**Antibody recognition of an acidic surface on the putative protease YoaZ**

Asp136 of the target lies in a loop and presents a negative charge to the antibody light chain. It belongs to a largely acidic site on the putative protease YoaZ from Dietzia, of which the sequence studied may be one domain. Asp92, Glu97, Asp98 and Asp118 add further negative charge, while Ala96, Ile95 and Ile120 offer small nonpolar surfaces and Arg139 a lone positive one. The structures and the effects on binding described here all come from a prediction model's assessment of the interface; nothing is measured.

Target sequence: MRDIIIYATDTMADWEFAYLTTEVTRAERARPGRFCVRFAGADTGSIRTLGGLPLTPDLGLDEIDAASTAAFVLPGGDTYSEGHLDALSTVDRLIAEDVPIGAICGATFALARHGLLDSIAHTSNAPSFLLESGYDGGRHYRHVDAITDGGITTATGLRPIAFTAEILRAAGIFPDAYIDAWLELNSSASEKGFNAYMEQAQSFAQSAQ

The binder is an antibody Fv. Its heavy and light chains are marked H: and L:, and residues are numbered sequentially along each chain, not by an antibody scheme.

Starting design: VH: EVKLLESGPGLVQPSQTLSLTCTVSGFSLTKHTISWVRQPPGKGLEWIAAIWEDGETYYNSALKSRLSINRDTSKSQVFLKMNSLQTEDTAIYFCTREVPVLGKTYWGPGTMVTVSS VL: DIQMTQSPPSLSASLGDKVTITCQASQDVDKDVAWYQQKPGKAPRQLIRYAKRLELGTPSRFSGSGSGRDFSFSISNVASEDIASYYCLQDYHGLTFGAGTKLEIK

Backbone model:
């Protein structure tokens, strides 16, 4: 059993983590006992999402066990211009233990401010947004929806589907062919994409491990 | 938790071969560079060898003819051999792991090697 | 290979002083310089990464600067626990340590 851990903080953007938590839940319905979604906060006090939903973290950041963590994901929010030191310390610790990291939207600013994007390929909402952090990684900025480099996935907040696909791949939730079909369907909404996805979903459910 | 732990013979005689082992945990050898660094008593730090994530090996040019580094990724171990030991090879030997995205290097506690008759 | 020329080899300071240590690389190493503290009998501890970024847990009285070939490391308000040897390290191409600077309190 390995955890997909979502950083819970006030103003976290609902749409940026909801695709991921949904697809992990679907994976567990098909092949139980592999993954669990958990929310971790600076403490276990209730927070309110950007969409206004109350959420109580399952654990503190200091309680995260890297050996049982498949990915640590930071949704965007409105408070990343400063602070979040416990979360950034947790990111450093989890990187050191080879745990995949995801950051989307405003969370990419926190990583930039912390120096983690200076030497790896990355993306965000816009190059100018990250340059305001004072980071040194501008030459590594890529104009794409999402990208993974150095064990860190980054994405624009406008592309949660692409972000989710990268996290699913990094955490090993589904085979690559499944993830490719899922991404195509959710990006195009075509009947061809739907049929390709349903074939993958059916095959995944039938392949006992 | 990232850990590196060196082990070795402690006392060896001149002209013999030193064999050191670095046992690691908390990360995969196939994803990271491991280096050996030594420090003679009262002196500075000297890098001696590295094995990269892909298995490529690199050596300090002054010592290269006497060194070999290899690993067993299934046992999470890195091995250093140094031939033709001399008394000036007396040092604490450290294994280290580099994490470029963090700009950080992790160190073991070191193992003392004394080369003496 | 890249050489790191560190100076001075030793410093004597009073409590509360500001001290500065320099390293010069034999070629451009971008910002790929770290600063280490080593107390007797202990493994080196990294204080600064990327020339200027403090490691989490490093007191703010420590600072670093520089890029390319010229780097400096400073301790403001020197305290008794700062008695140690200090090393620069380049990791741009291979690893090369400076010769070290021993800090003593007079």
């Amino acid at each position: 059993m390995r955890d997909i851990i979502i950083y819970a903080t006030d103003t976290m953007a609902d749409w940026e983590f909801a695709y991921l938590t949904t697809e992990v839940t679907r994976a567990e319905r098909a092949r139980p006992g592999r993954f669990c979604v958990r929310f971790a906060g600076a403490d276990t006090g209730s927070i309110r999402t950007l969409g206004g939903l109350p959420l109580t973290p399952d654990l503190g950041l200091d309680e995260i066990d890297a050996a049982s963590t498949a990915a640590f994901v930071l949704p965007g929010g409105d408070t990343y211009s400063e602070g979040h030191l416990d979360a950034l310390s947790t990111v450093d610790r989890l990187i050191a233990e080879d745990v995949p990291i995801g950051a989307i939207c405003g969370a990419t600013f926190a990583l930039a401010r912390h120096g983690l994007l200076d030497s790896i390929a990355h993306t965000s909402n816009a190059p100018s947004f990250l340059l305001e952090s004072g980071y040194d990684g501008g030459r590594h900025y890529r104009h794409v929806d999402a990208i993974t480099d150095g064990g860190i996935t980054t994405a624009t907040g406008l592309r949660p589907i692409a972000f989710t696909a990268e996290i699913l791949r990094a955490a090993g939730i589904f085979p690559d062919a499944y993830i490719d079909a899922w991404l195509e369907l959710n990006s195009s909404a075509s009947e061809k994409g739907f049929n390709a996805y349903m074939e993958q979903a059916q095959s995944f459910a039938q392949s006992a491990q | 938790e990232v850990k590196l732990l060196e082990s070795g013979p402690g006392l060896v005689q001149p002209s013999q071969t030193l064999s050191l082992t670095c046992t690691v945990s908390g990360f995969s050898l196939t994803k990271h560079t491991i280096s050996w660094v030594r420090q003679p008593p009262g002196k500075g730090l000297e890098w001696i060898a590295a094995i990269w994530e892909d298995g490529e090996t690199y050596y300090n040019s002054a010592l290269k003819s006497r060194l070999s580094i290899n690993r067993d990724t299934s046992k999470s171990q890195v091995f250093l051999k140094m031939n033709s030991l001399q008394t000036e090879d007396t040092a604490i030997y450290f294994c280290t792991r580099e994490v470029p995205v963090l700009g950080k290097t992790y160190w073991g506690p070191g193992t003392m090697v004394t080369v003496s008759s | 290979d890249i050489q790191m020329t560190q100076s001075p080899p030793s410093l004597s300071a009073s409590l509360g002083d500001k001290v500065t240590i320099t390293c010069q690389a034999s070629q451009d190493v971008d910002k790929d310089v770290a600063w280490y503290q080593q107390k007797p009998g202990k493994a080196p501890r990294q204080l600064i990464r990327y020339a200027k970024r403090l490691e989490l847990g490093t007191p703010s009285r420590f600072s670093g600067s520089g890029s390319g070939r010229d780097f400096s490391f400073s301790i403001s308000n020197v305290a008794s626990e700062d008695i140690a040897s200090y090393y620069c390290l380049q990791d741009y191409h291979g690893l090369t340590f400076g010769a070290g600077t021993k800090l003593e309190i007079k």

In the starting model, the heavy chain covers the target's Ala96 to Asp98 segment, and the light chain faces Asp118, Asp136 and Arg139. This is the first working design, and each mutant is compared with the working design of its moment.

1. The mutant H:p.Glu98Gly/H:p.Val99Thr is predicted to destabilize the complex severely, and the working design stands. Both residues lie in CDR-H3. H:Glu98 has no steady target contact, and H:Val99 only grazes target Ile95. The mutant yields no reliable placement, so its new contacts cannot be read. Because so little direct contact is at stake, a plausible inference is that glycine makes the loop too flexible, though the two substitutions are not separated.

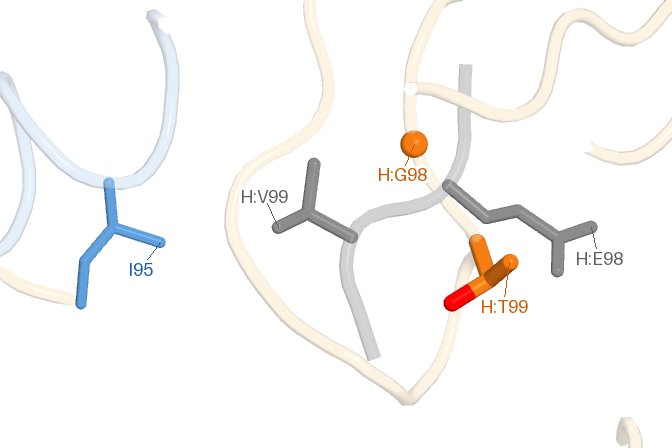
Close-up of H:p.Glu98Gly/H:p.Val99Thr laid onto the earlier design's pose, with the old side chains gray, the new ones orange and target Ile95 blue. In every panel, a dashed line is a polar contact in that particular model; the discussion ignores those that don't recur across predictions.

2. The substitution L:p.Lys31Arg, in CDR-L1, is expected to leave affinity about level, and it is not carried forward. H:Ser28 and the rest of the working design are untouched. L:Lys31 packs against target Asp136 and forms a salt bridge with it; L:Arg31 keeps the packing, but the salt bridge is no longer seen. Elsewhere, L:Arg49 gains a salt bridge with target Asp92 and a hydrogen bond to the His114 side chain. These gains may offset the loss, since both exchanges involve attraction between opposite charges.

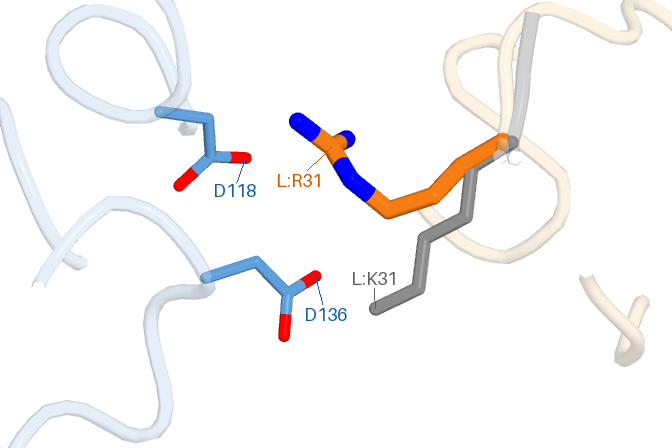
Close-up of L:p.Lys31Arg with target Asp118 and Asp136.

3. With H:p.Ile34Leu/H:p.Glu98Arg, predicted binding is again essentially unchanged, and the working design is kept. H:Ile34 is in CDR-H1 and H:Glu98 in CDR-H3; neither has a steady target contact before or after substitution. The first change preserves nonpolar character, whereas the second reverses a charge. The one new contact is a hydrogen bond from L:Arg49 to target His114. The level result fits the absence of direct contact at both positions, and it suggests that a negative charge at H:98 is not essential.

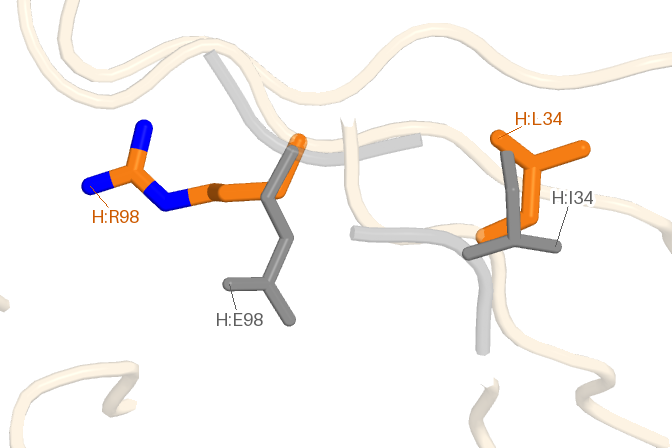
Close-up of H:p.Ile34Leu/H:p.Glu98Arg, where no target residue is close enough to be drawn.

4. The triple mutant H:p.His32Tyr/H:p.Tyr106Arg/L:p.Arg53Ser is predicted to diminish binding drastically, and none of its substitutions is retained. In the working design, H:His32 of CDR-H1 hydrogen-bonds to and packs against target Asp98, while H:Tyr106 of CDR-H3 packs on Ala96. L:Arg53 of CDR-L2 hydrogen-bonds to the backbone of Arg113, packs on Gly115 and forms a salt bridge with Asp118. The mutant has no dependable placement. Serine is short and uncharged, so it cannot replace that salt bridge; this may contribute, but the three effects cannot be told apart.

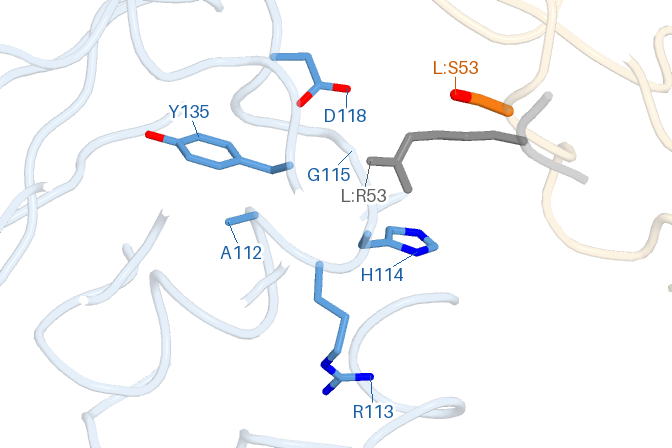
Close-up of L:p.Arg53Ser laid onto the earlier design's pose, with target Ala112, Arg113, His114, Gly115, Asp118 and Tyr135.

5. The mutant H:p.His32Leu/H:p.Tyr106His/L:p.Leu56Thr is expected to reduce affinity greatly, so the working design does not change. H:His32 and H:Tyr106 contact target Asp98 and Ala96 as before, and L:Leu56, in CDR-L2, packs on Ser89 and His114. The model again gives no trustworthy arrangement for the mutant. Leucine cannot form the side-chain hydrogen bond that histidine makes with Asp98, which is one likely cost among three inseparable changes.

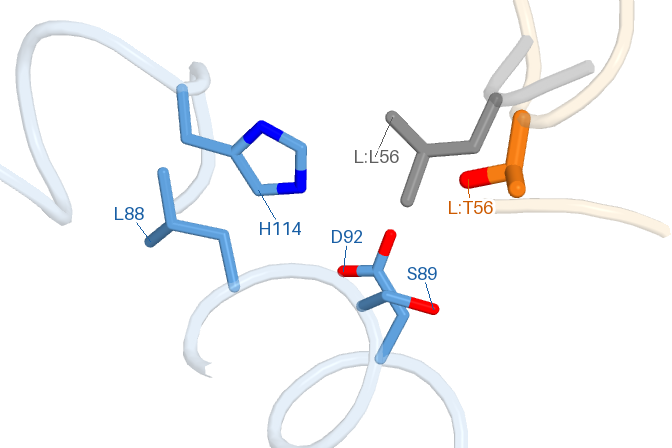
Close-up of L:p.Leu56Thr laid onto the earlier design's pose, with target Leu88, Ser89, Asp92 and His114.

6. The substitution H:p.Ser28Ile, in CDR-H1, is predicted to stabilize the complex, and it enters the working design. The backbone of residue 28 hydrogen-bonds to target Asp98 in both models. What changes is the side chain: isoleucine also packs on Asp98, which serine does not. The larger side chain probably adds contact surface without costing the backbone hydrogen bond.

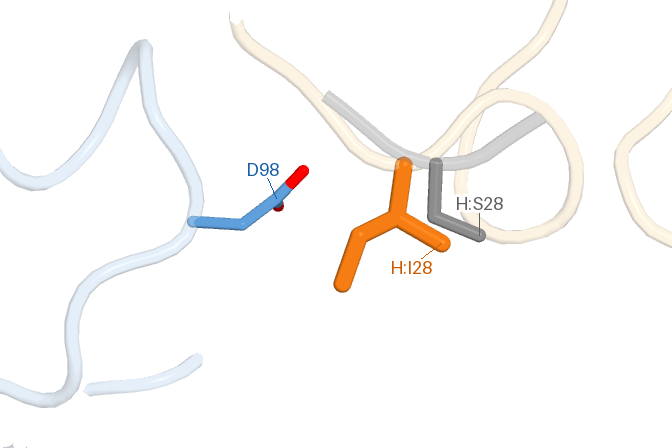
Close-up of H:p.Ser28Ile with target Asp98.

7. Changing CDR-H3 through H:p.Tyr106Val is predicted to destabilize the complex strongly, and tyrosine remains. H:Tyr106 packs on target Ala96, whereas H:Val106 makes no steady contact with the target. As this is a single substitution, the predicted loss belongs to this position. Valine is smaller and lacks the aromatic ring, so it probably cannot cover Ala96 as tyrosine does.

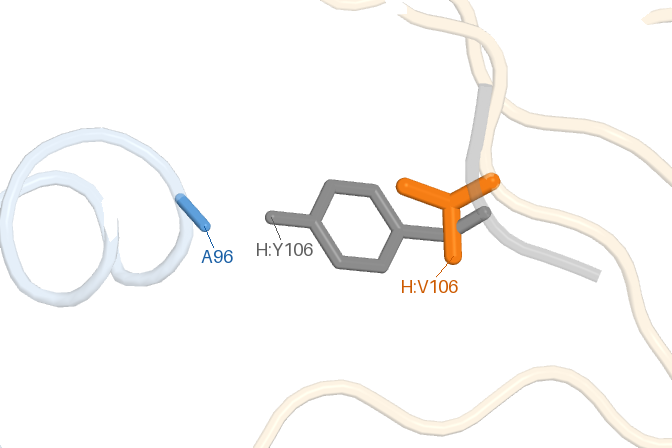
Close-up of H:p.Tyr106Val with target Ala96.

8. For L:p.Tyr50Asn, in CDR-L2, the model foresees no real change in affinity, and the substitution is not adopted. L:Tyr50 lightly touches target Gly115, Asp118 and Ser119; L:Asn50 retains only a slight touch on Gly115. The original contacts are weak, which probably explains why a smaller polar side chain costs so little.

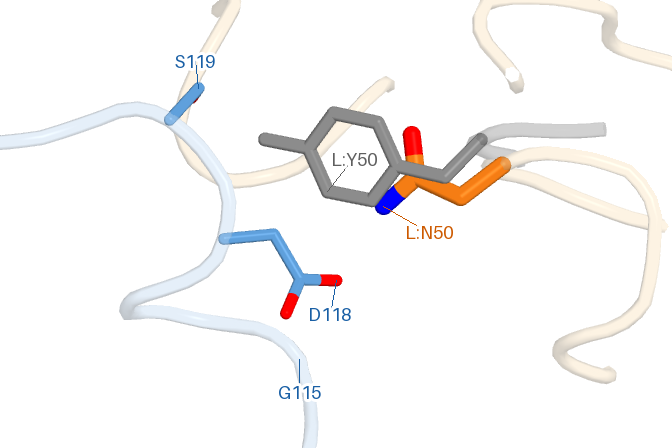
Close-up of L:p.Tyr50Asn with target Gly115, Asp118 and Ser119.

9. The mutant H:p.Phe27Arg, altered in CDR-H1, is expected to bind less well, and phenylalanine is kept. H:Phe27 makes only marginal contact with target Ala96 and Asp98. H:Arg27 gains a hydrogen bond to the backbone of Glu97 and packs on Glu97 and Asp98. The backbone of H:Val2 also gains a hydrogen bond to Glu97, and L:Arg49 a salt bridge with Asp92. Yet neighboring H:Ile28 loses both its backbone hydrogen bond to Asp98 and its packing there. That disruption may outweigh the new polar contacts.

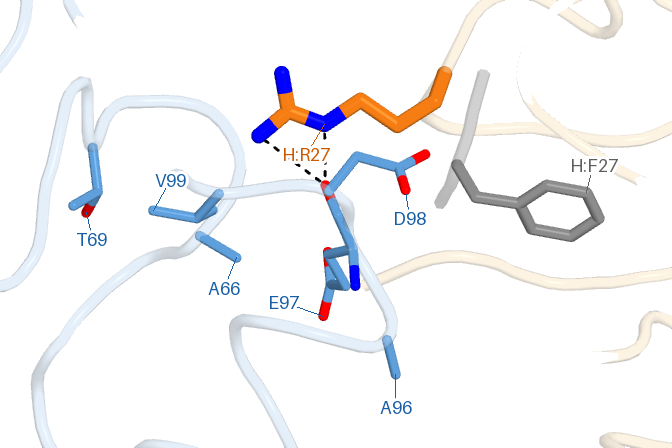
Close-up of H:p.Phe27Arg with target Ala66, Thr69, Ala96, Glu97, Asp98 and Val99.

10. The pair H:p.Trp52Asp/L:p.Lys52Arg is predicted to boost binding, and both substitutions join the working design. H:Trp52, in CDR-H2, has no steady target contact, and neither does H:Asp52. In CDR-L2, L:Lys52 forms a salt bridge with target Asp136; L:Arg52 keeps it and adds a hydrogen bond to the backbone of Gly134. Arginine's larger polar group can plausibly serve both partners, but the pair was not split, so the gain cannot be assigned to it alone.

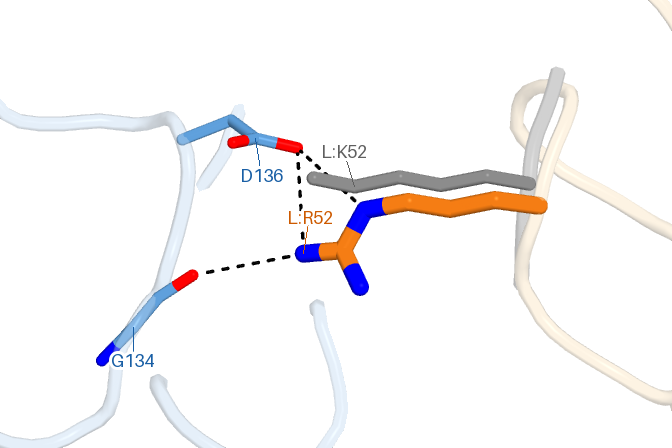
Close-up of L:p.Lys52Arg with target Gly134 and Asp136.

11. The mutant H:p.Thr105Ile/L:p.Lys31Arg/L:p.Gly94Leu is expected to enhance affinity, and all three substitutions are carried forward. H:105 in CDR-H3 and L:94 in CDR-L3 have no steady target contact before or after. L:Arg31 retains both the packing and the salt bridge that L:Lys31 makes with target Asp136, while L:Arg49 loses its hydrogen bond to the His114 side chain. The contacts do not explain the improvement. L:p.Lys31Arg alone was neutral in the earlier background, so the source of the gain remains open.

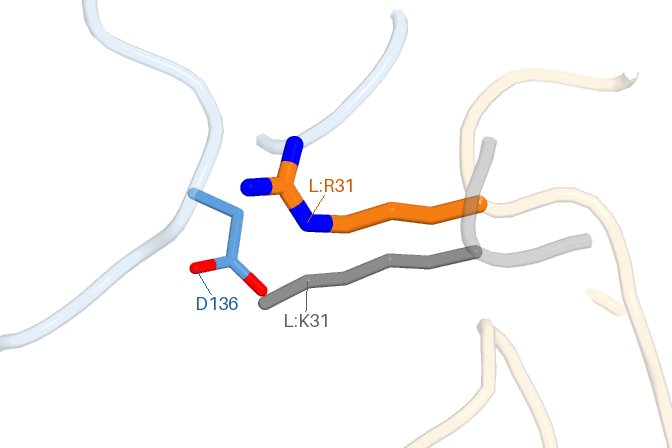
Close-up of L:p.Lys31Arg with target Asp136.

12. The mutant H:p.Ile28Tyr/H:p.Val101Asp/L:p.Arg52Gln is predicted to weaken binding profoundly, and the working design is retained. H:Ile28 contacts target Asp98, H:Val101 of CDR-H3 packs on Ile120, and L:Arg52 engages Gly134 and Asp136. No credible placement emerges for the mutant. Aspartate would bring a charge to the nonpolar surface of Ile120, a likely penalty, although the other two substitutions may share the blame.

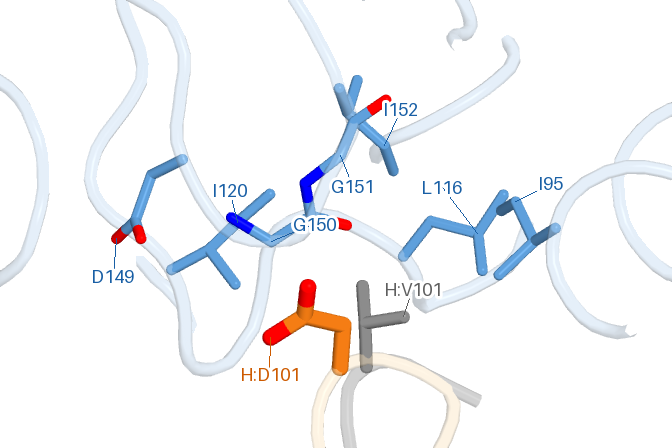
Close-up of H:p.Val101Asp laid onto the earlier design's pose, with target Ile95, Leu116, Ile120, Asp149, Gly150, Gly151 and Ile152.

13. In the light chain, L:p.Arg31Pro/L:p.Arg52Met is predicted to diminish binding, and neither substitution is kept. L:Arg31 packs on target Asp136 and forms a salt bridge with it; L:Pro31 has no steady contact. L:Arg52 loses its hydrogen bond to the backbone of Gly134 and its salt bridge with Asp136, leaving L:Met52 with a faint touch on Asp136. The salt bridge from L:Asp30 to Arg139 and the hydrogen bond from L:Arg53 to the backbone of Arg113 vanish too. Removing two positive charges facing Asp136 probably explains much of the decline, without showing which matters more.

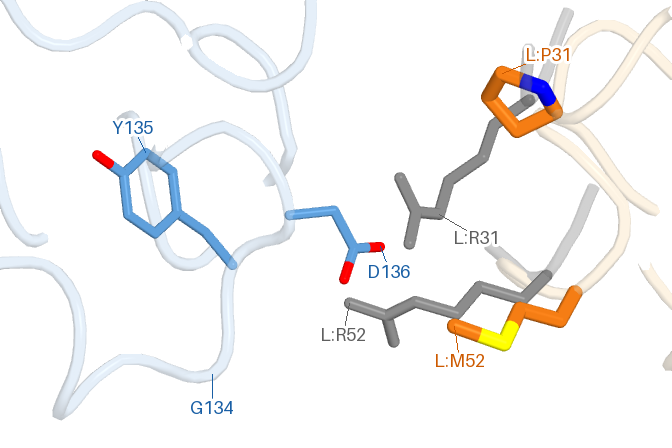
Close-up of L:p.Arg31Pro/L:p.Arg52Met with target Gly134, Tyr135 and Asp136.

14. The mutant H:p.Gly26His/H:p.Ile28Ser/L:p.Arg52Gln is expected to reduce affinity, and the working design is unchanged. H:Gly26, in CDR-H1, barely meets target Ala96 and Glu97, whereas H:His26 hydrogen-bonds to and packs on Glu97. H:Ser28 keeps the backbone hydrogen bond to Asp98 but loses isoleucine's packing. L:Gln52 hydrogen-bonds to Asp136 without the salt bridge or the link to Gly134. H:Arg97 gains a salt bridge with Asp98 and L:Tyr50 packs on Asp118, while L:Arg31 no longer packs on Asp136. Uncharged glutamine probably holds Asp136 less firmly than arginine, though the separate contributions are unresolved.

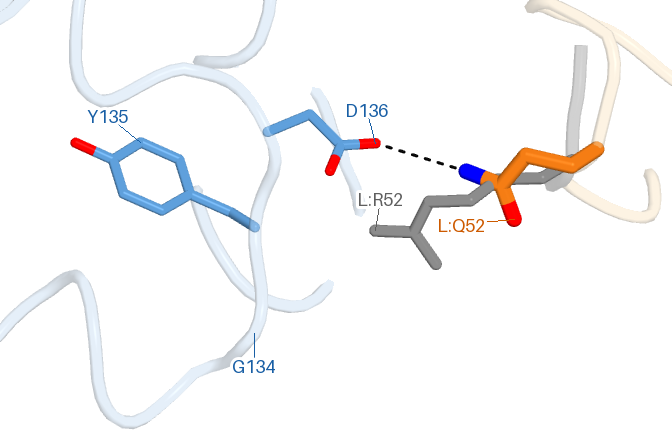
Close-up of L:p.Arg52Gln with target Gly134, Tyr135 and Asp136.

The overall best design therefore combines H:p.Ser28Ile/H:p.Trp52Asp/H:p.Thr105Ile with L:p.Lys31Arg/L:p.Lys52Arg/L:p.Gly94Leu. Its predicted binding is far better than that of the starting design, and the model places it with confidence.

Final design: VH: EVKLLESGPGLVQPSQTLSLTCTVSGFILTKHTISWVRQPPGKGLEWIAAIDEDGETYYNSALKSRLSINRDTSKSQVFLKMNSLQTEDTAIYFCTREVPVLGKIYWGPGTMVTVSS VL: DIQMTQSPPSLSASLGDKVTITCQASQDVDRDVAWYQQKPGKAPRQLIRYARRLELGTPSRFSGSGSGRDFSFSISNVASEDIASYYCLQDYHLLTFGAGTKLEIK

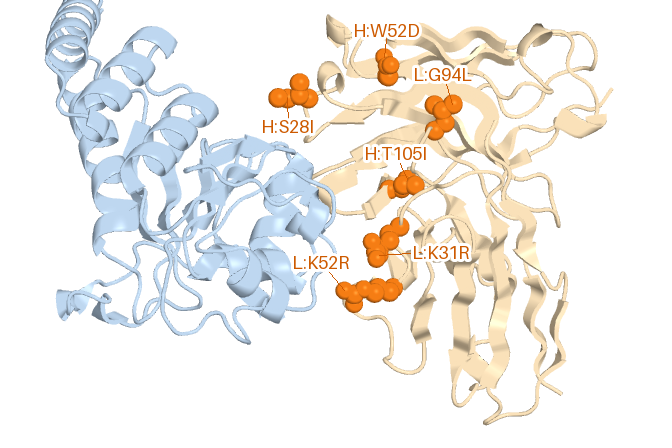
The whole final complex, with the target pale blue, the binder pale orange and the side chains that differ from the start shown as orange spheres.

For this target, the predictions favor a binder that answers acidic loops with positive charge and covers the small nonpolar patches closely. On the heavy chain, the clearest requirement is tyrosine at H:106 against target Ala96: valine alone is strongly unfavorable, and the mutants carrying arginine or histidine there also fail, though in company with other changes. Isoleucine at H:28 is favored over serine because it adds packing on Asp98 while the backbone hydrogen bond persists. Histidine at H:32 and a nonpolar residue at H:101 look worth keeping, but the evidence comes only from combined mutants. Phenylalanine at H:27 is preferred to arginine, a reminder that new polar contacts do not guarantee better predicted binding.

On the light chain, positively charged side chains at L:31 and L:52 suit Asp136. Arginine at L:52 also reaches Gly134, while lysine and arginine at L:31 appear nearly interchangeable when tested alone. Arginine at L:53, facing Asp118, is probably best left in place. L:Tyr50 tolerates change. The predictions advise against removing positive charge near Asp136, shrinking the aromatic contact on Ala96, or combining glycine at H:98 with threonine at H:99. The benefits seen with substitutions at H:52, H:105 and L:94 remain unexplained by direct contacts and are best treated as provisional.